Side-chain substitutions in a minibinder for an Asgard glycine cleavage system H protein

The target is a probable glycine cleavage system H protein from the Asgard group, possibly a single domain of it: MSKGTSKATKVIDGLYYTKEHEWARVEGDLVVVGITDYAQHALHEITFVEIMQSGTTLNAGEECGLVESMKASSDVFSPVSGQIVEVNTSLEDSPETVNEDPYGKGWMYKIRPSNLKADLKKLMDSKAYASFVASKT

The starting design is a helical minibinder of 89 residues: DRERDREELIRLRHEMMRAVRKEARGSPRAQRVLLRVHRAMRRELEEELGRFDHRELARGGRPRLREIFRRHARRLGAELRFFEAVERI

The predicted pose of the binder on its target:
Amino acid sequence: MSKGTSKATKVIDGLYYTKEHEWARVEGDLVVVGITDYAQHALHEITFVEIMQSGTTLNAGEECGLVESMKASSDVFSPVSGQIVEVNTSLEDSPETVNEDPYGKGWMYKIRPSNLKADLKKLMDSKAYASFVASKT
Amino acid sequence: DRERDREELIRLRHEMMRAVRKEARGSPRAQRVLLRVHRAMRRELEEELGRFDHRELARGGRPRLREIFRRHARRLGAELRFFEAVERI
Repeated sequence: MSKGTSKATKVIDGLYYTKEHEWARVEGDLVVVGITDYAQHALHEITFVEIMQSGTTLNAGEECGLVESMKASSDVFSPVSGQIVEVNTSLEDSPETVNEDPYGKGWMYKIRPSNLKADLKKLMDSKAYASFVASKT
Repeated sequence: DRERDREELIRLRHEMMRAVRKEARGSPRAQRVLLRVHRAMRRELEEELGRFDHRELARGGRPRLREIFRRHARRLGAELRFFEAVERI
């Protein structure tokens, strides 16, 4: 790690992570989902976000949207089983918010989980995800 | 040039998908079809752009690319609404 790379990928403690680079934050009886700082860097300037609408029922690991830039496209997978209750519709007009604040204002949807305890056991914590991302060098 | 045409096609595809998204409201099944069509259209347009050299793009590429847009719009059953959105561009 002696190379002059000064900007490390940000990983937030207290979140859960998938190997597909989604983050999950447990907030009361809901889970908020977005893509990680690593993912938004890999996509470059994001120009399009589409997430399944509220009321959609998902299985853990199911595709539920996509994120695109002029360079790349990536599917969004759900970290948990449940039903989408809210989508961040501001990303329809301002998808660059995902680049600017992936863990905050760049949140993508909120899901009411149906199997939370079991689903979370399959996800990485922040330390495991940081190691996972580092192994991709 | 090719990069400008590529960027314009991406913008057109995204504008079309936003317009069709409004028609999919209230139907998760329709929205899954929309996402599938989006991925197929993106793949086909990128492949077609990759086949053009600089001499061909201005002469013959645009009508074929418009046909790709139309074909995928018909698959969604929203040909009229898609066509109107594209015409505004």

The site consists mainly of target strands and their adjoining loops. It offers the nonpolar side chains of Phe48, Met52, Leu66 and Met70, interspersed with polar Thr47 and Gln53 and acidic Glu50, Glu62, Glu63, Glu68 and Asp75. Binder helix 1 runs from the target's Met70 past Phe48 toward Gln53, and helix 2 returns across Met52 and Leu66. All structures and outcomes described here come from computation, and none rests on a measured affinity. Each round modifies the current lead, initially the starting design, and is compared with it.

1. H14L/R42A leaves the prediction essentially unchanged, and the starting design remains the current lead. Binder His14 lies against target Phe48 and hydrogen-bonds to Glu68, while binder Arg42 forms a salt bridge with that glutamate and a hydrogen bond to target Ser73. Leucine and alanine only graze the target, and binder Arg18 also loses its contacts. These interactions appear dispensable here, unless the two substitutions offset each other.

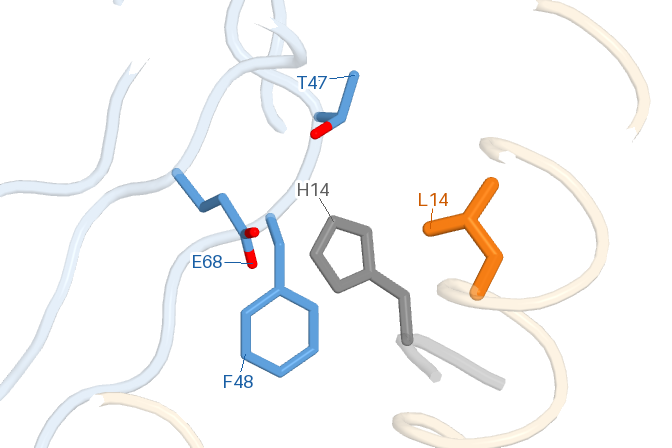
H14L beside target Thr47, Phe48 and Glu68, with the old side chain in gray, the new one in orange and target residues in blue. In every panel, a dashed line is a polar contact in that particular model; the text goes by what most predictions agree on, which may be fewer bonds.

2. R18E/L34K produces a large predicted loss. In the current lead, binder Arg18 rests on target Phe48 and hydrogen-bonds to the Thr47 backbone, and binder Leu34 just reaches target Glu50. The variant cannot be placed reliably, so its contacts are unknown. A new carboxylate may be repelled by this acidic surface, but its effect cannot be separated from that of the lysine.

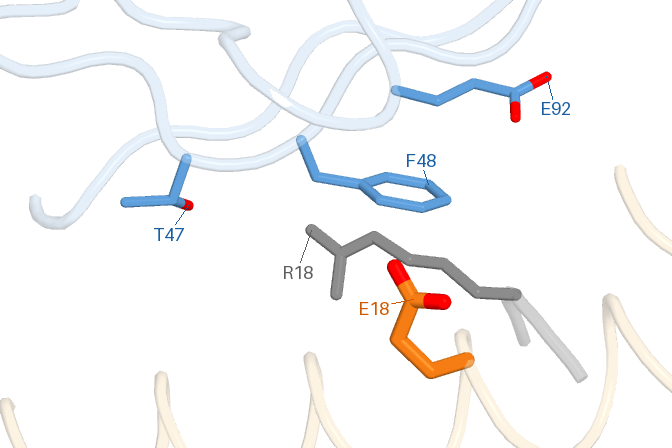
R18E with target Thr47, Phe48 and Glu92.

3. H38R/R39A/D53F is predicted to destabilize the complex severely. Binder His38 normally sits against target Phe48 and Leu66 and hydrogen-bonds to Glu68, and binder Arg39 pairs with target Glu63 and Asp75. No dependable arrangement emerges for the variant. Because binder Asp53 has no persistent target contact, the two helix 2 substitutions are the likelier causes.

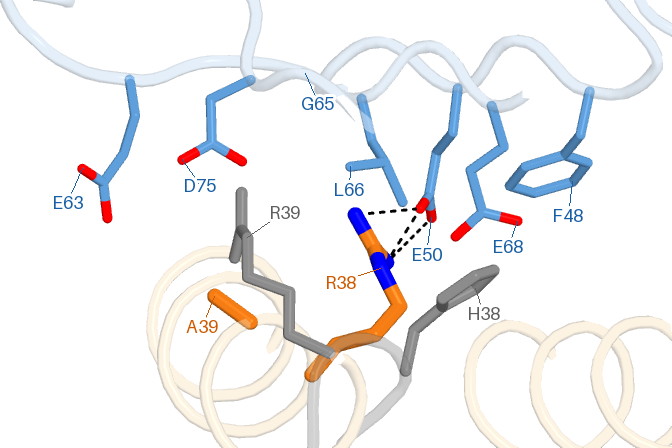
H38R/R39A among target Phe48, Glu63, Leu66, Glu68 and Asp75.

4. With M17S/R32M, the design is far less likely to bind, by the model. Binder Met17 originally touches target Phe48, and binder Arg32 lies along target Met52 while forming a salt bridge with Glu62. Serine offers less nonpolar surface, and methionine cannot replace the charge. Either could matter, and the variant's position is too uncertain to distinguish them.

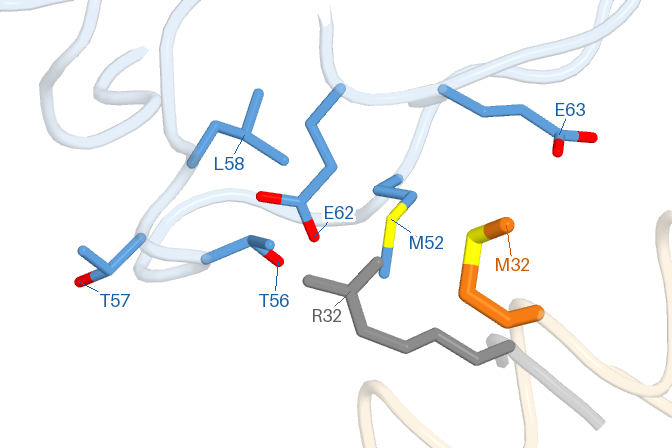
R32M near target Met52, Thr57 and Glu62.

5. S27L/Q31F/L35K brings a large predicted loss. Binder Ser27 is marginal to the starting interface, but binder Gln31 hydrogen-bonds to target Glu50, Gln53 and nearby backbone, and binder Leu35 nestles among target Glu50, Met52 and Leu66. The variant has no trustworthy binding geometry. Plausibly, phenylalanine forfeits the hydrogen bonds while lysine brings a charge onto a largely nonpolar patch.

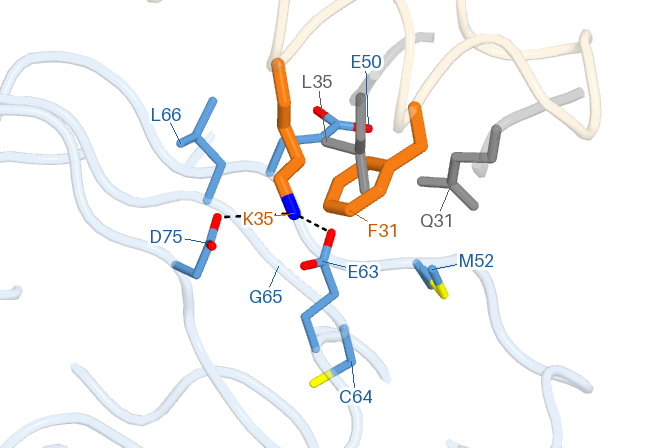
Q31F/L35K with target Glu50, Met52 and Leu66.

6. The modelled interface deteriorates sharply with I10L/L35N. Binder Ile10 contacts target Met70 in the current lead, and leucine is a conservative replacement. Asparagine, by contrast, puts a polar amide where binder Leu35 covers target Met52 and Leu66. That makes L35N the stronger suspect, although it is not tested alone and the new contacts cannot be assigned.

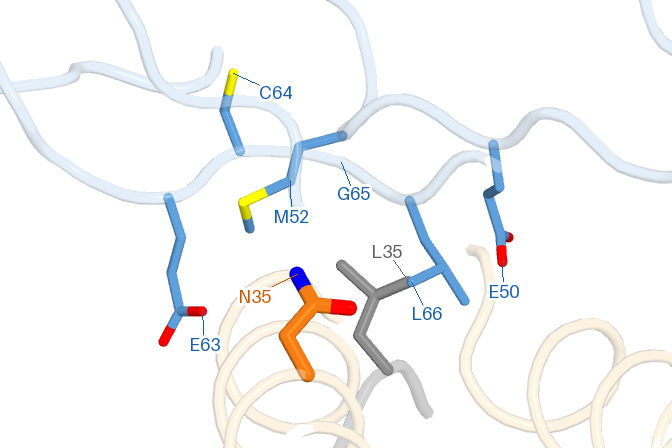
L35N with target Glu50, Met52 and Leu66.

7. R11E/P28D/L35V gives neither a predicted gain nor a loss and is not carried forward. Binder Glu11 touches target Met70 as the arginine does, and binder Asp28 hydrogen-bonds to target Thr56, which proline only skims. Binder Val35 retains target Met52 but falls short of Glu50 and Leu66. The binder also loses Met17's contact with target Phe48 and hydrogen bonds from its own Arg18 and Gln31. A smaller hydrophobic residue thus seems tolerable at position 35, perhaps with compensation from Asp28.

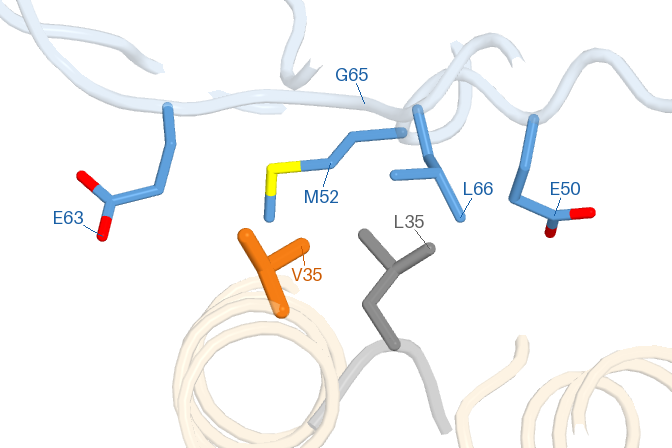
L35V facing target Glu50, Met52 and Leu66.

8. S27D/P28I/Q31H is predicted to stabilize the complex, and this variant becomes the current lead. Binder Ile28 lies across target Gln53, Gly55 and Thr56, where proline makes only glancing contact, and the backbone of binder Asp27 hydrogen-bonds to target Gln53. Binder His31 preserves most of glutamine's interactions with target Glu50, Met52 and Gln53, although binder His38 no longer rests on target Glu68. Fuller coverage around the target's Gln53 loop may explain the gain, which belongs to the three substitutions jointly.

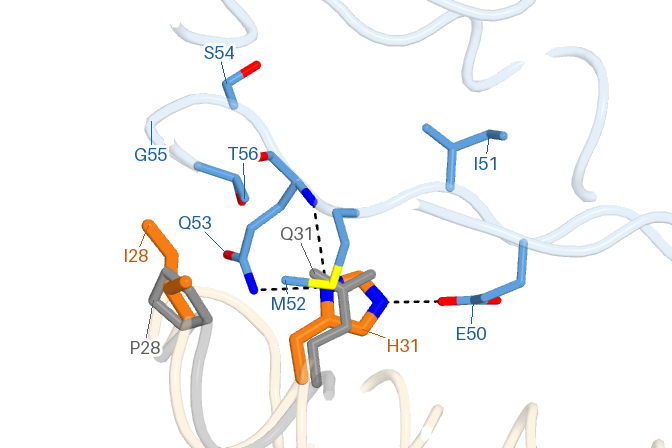
P28I/Q31H along target Glu50, Met52, Gln53, Gly55 and Thr56.

9. R25M/R39D makes the design much less likely to bind, by the model. Binder Arg25 is peripheral in the current lead, whereas binder Arg39 lies against target Glu63, hydrogen-bonds to the Gly65 backbone and pairs with Asp75. Aspartate would face those carboxylates with a like charge. Repulsion is a reasonable inference, though there is no reliable structure of the variant complex to support it.

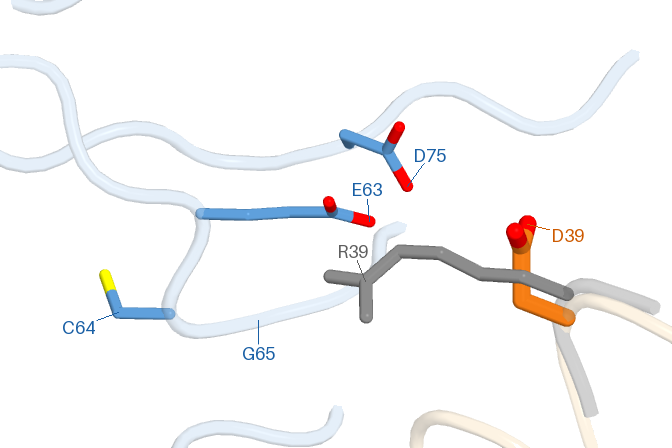
R39D near target Glu63, Gly65 and Asp75.

10. H38R/R39A results in a large predicted loss. The pair replaces the binder histidine that touches target Leu66 with a longer, charged side chain and removes the salt bridge to target Asp75. As in round 3, the binder finds no well-defined placement. The pair is therefore damaging without D53F, but the share of each member remains unknown.

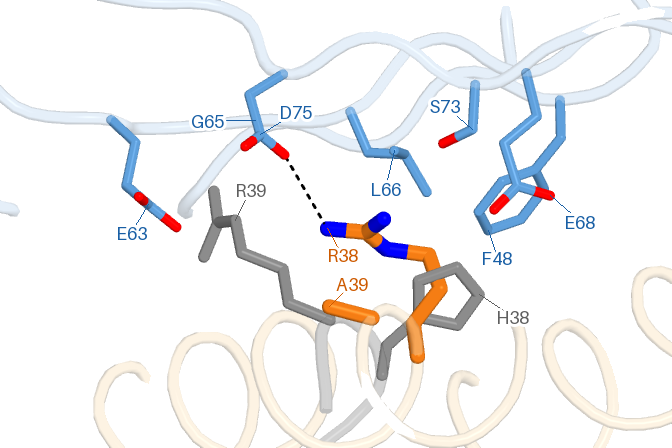
H38R/R39A with target Phe48, Glu63, Leu66, Glu68 and Asp75.

11. R18Q/G26E/L35D is predicted to destabilize the complex greatly. In the current lead, binder Arg18 contacts target Phe48, the backbone of binder Gly26 hydrogen-bonds to target Gln53, and binder Leu35 covers target Met52 and Leu66. Aspartate seems poorly suited to that patch, especially beside target Glu50, and replacing glycine may strain the binder's loop. The variant's placement is too doubtful to test either idea.

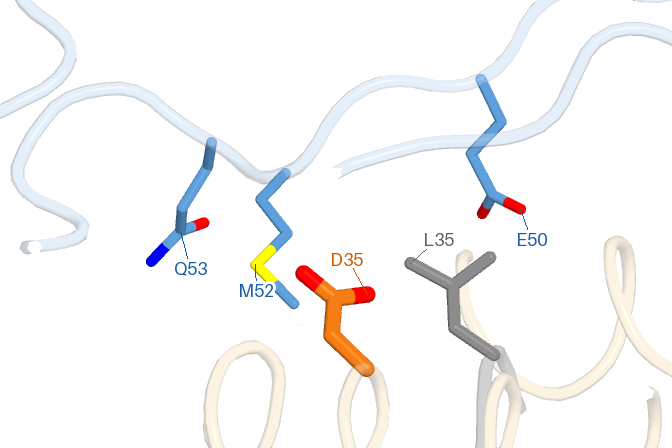
L35D with target Glu50, Met52 and Gln53, the old binder superimposed on the new pose.

12. Under E7Y/R18W, the modelled interface deteriorates severely. Bulky aromatic rings replace binder Glu7, which touches target Met70, and binder Arg18, which touches target Phe48, and no credible complex results. Every replacement of Arg18 so far accompanies a large loss, always alongside other substitutions. Since its contacts vanish without penalty in round 1, they do not by themselves explain this pattern.

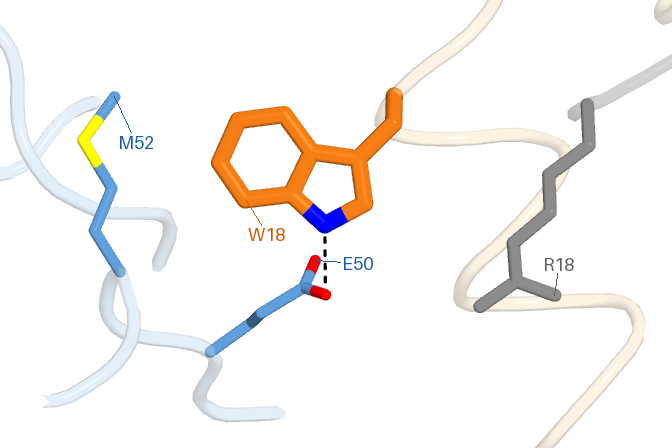
R18W with target Glu50 and Met52, the old binder overlaid on the new pose.

13. H14Q/L80R yields a large predicted gain, and both substitutions pass into the current lead. Binder Gln14 keeps histidine's contact with target Phe48 and its hydrogen bond to Glu68, and adds a hydrogen bond to Thr47. Binder Leu35 also comes to touch target Gly65. A flexible amide that both donates and accepts hydrogen bonds may span this site better than histidine or the leucine of round 1. Binder position 80, in helix 4, makes no lasting target contact before or after, but an indirect contribution through folding or overall charge cannot be excluded.

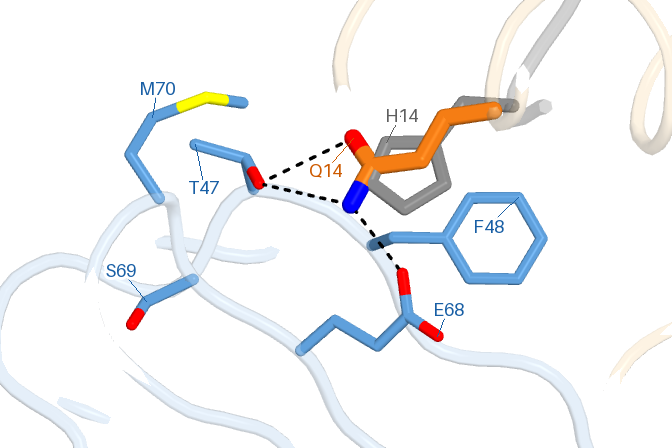
H14Q among target Thr47, Phe48 and Glu68.

14. E44D/I68L makes no appreciable difference to the prediction, so the current lead stands. Neither binder position, in helices 2 and 3 respectively, engages the target with the old or the new side chain, and both substitutions conserve chemistry. Binder Arg32 loses its hydrogen bond to the target Thr57 backbone, and binder Arg42 its salt bridge with target Asp75, at no evident cost.

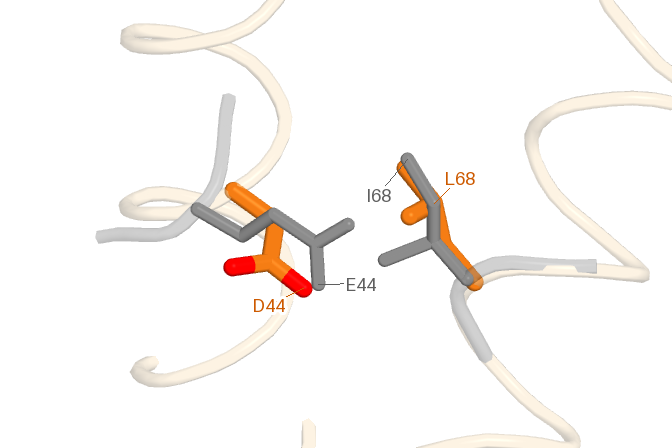
E44D/I68L on the binder, with no target residue near enough to draw.

15. I28E/H31Q leaves the design less likely to bind, by the model. Binder Glu28 keeps contact with target Thr56 and hydrogen-bonds to the Thr57 backbone, but gives up isoleucine's coverage of Gln53 and Gly55. The restored binder Gln31 touches only target Gln53, without histidine's hydrogen bonds. Binder Ala24 and Leu35 also lose contacts with target Gln53 and Glu50, respectively. Because Gln31 is well bonded in the starting design, its behavior probably depends on its neighbors.

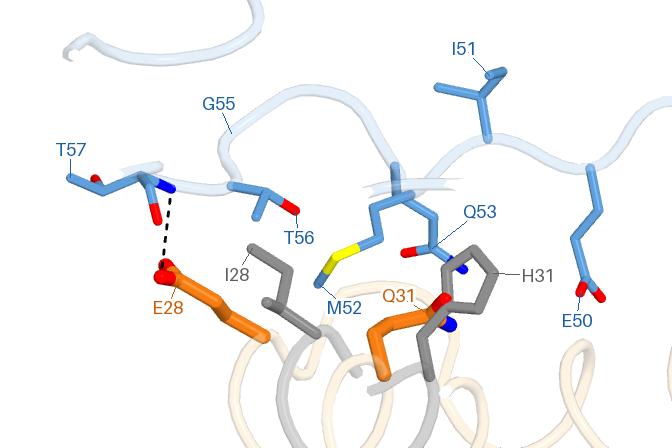
I28E/H31Q beside target Glu50, Met52, Gln53, Thr56 and Thr57.

16. R11E/L35Q gives a predicted loss. Binder Glu11 contacts target Met70 more fully than the arginine does, but binder Gln35 retains only target Met52, relinquishing Glu50, Gly65 and Leu66. Binder His31 loses hydrogen bonds to target Glu50 and the Gln53 backbone. Binder Arg42 now reaches target Leu66, and binder Glu46 approaches the like charge of target Glu68. Since R11E is also present in the neutral round 7, the polar residue at position 35 is the more probable cause.

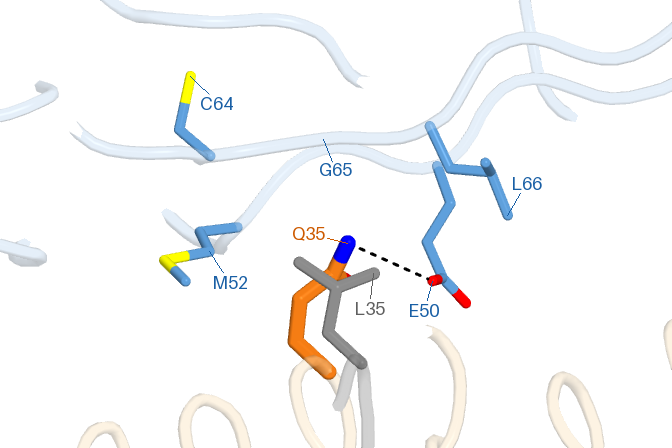
L35Q facing target Glu50, Met52, Gly65 and Leu66.

17. With E44D/F52Y/E67A, the modelled interface holds level, and the current lead is retained. None of these binder positions, in helix 2, a loop and helix 3, has a sustained target contact in either design, which is consistent with the neutral outcome.

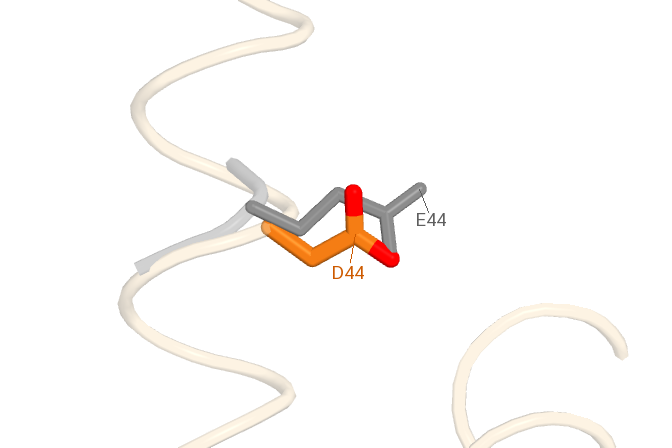
E44D on the binder, with no target residue within drawing distance.

18. G26N/R32A/L35A is predicted to destabilize the complex strongly. Binder Asn26 lacks glycine's backbone hydrogen bond to target Gln53, binder Ala32 abandons target Met52, Thr57 and Glu62, and binder Ala35 scarcely reaches target Met52. Binder Ala24 and His31 lose contacts as well, while binder Arg42 gains contact with target Leu66. Shortening two side chains on neighboring helical turns probably uncovers the methionine, although the loop substitution may also contribute.

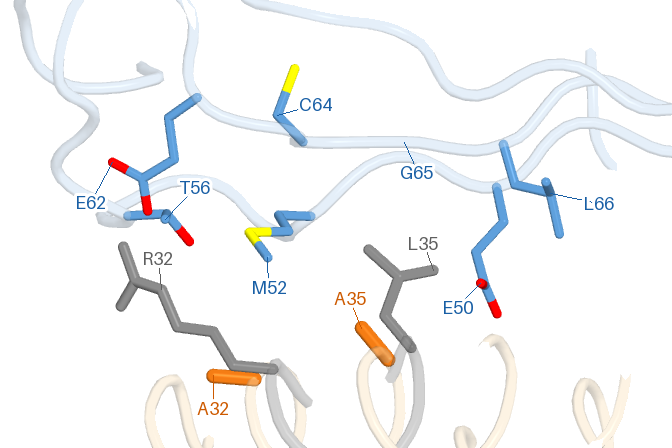
R32A/L35A with target Glu50, Met52, Glu62 and Leu66.

The best design overall is that of round 13, which carries H14Q/S27D/P28I/Q31H/L80R and represents a large predicted gain over the start, with a confidently modelled interface. Its sequence is: DRERDREELIRLRQEMMRAVRKEARGDIRAHRVLLRVHRAMRRELEEELGRFDHRELARGGRPRLREIFRRHARRLGAERRFFEAVERI

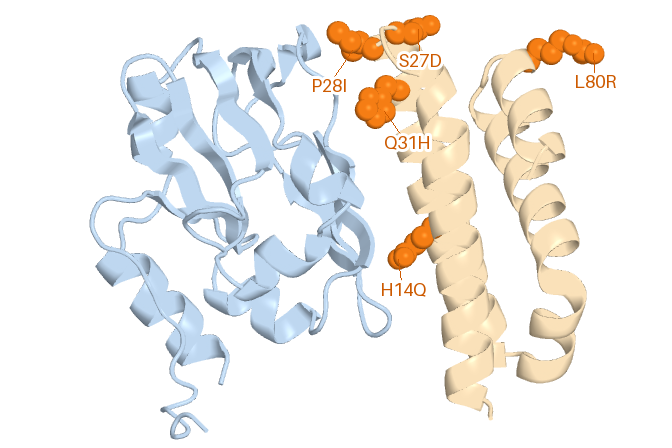
The final complex, with the target in pale blue, the binder in pale orange and side chains that differ from the start as orange spheres.

Against this target, the predictions favor a hydrophobic side chain at binder position 35, over target Met52 and Leu66. Leucine covers the patch most fully and valine appears tolerable, whereas every variant with alanine or a polar or charged residue there fares worse. Nearby, they favor binder Ile28 and His31 together against the target's Gln53 loop, with binder Gly26 supplying a backbone hydrogen bond. On helix 1, the favored design has an amide, Gln14, linking target Thr47 and Glu68 beside Phe48.

Around these contacts, the predictions favor keeping binder His38 against target Leu66, binder Arg18 by target Phe48, and binder Arg32 and Arg39 facing the target's Glu62, Glu63 and Asp75. They disfavor acidic residues at binder positions 18, 35 and 39, while binder positions 11 and 42 and several outside the interface appear more permissive. Because every round combines substitutions, each preference is an inference from the overall pattern: keep the target's nonpolar patch covered, offer hydrogen bonds on both sides of it, and retain positive charge opposite its acidic rim.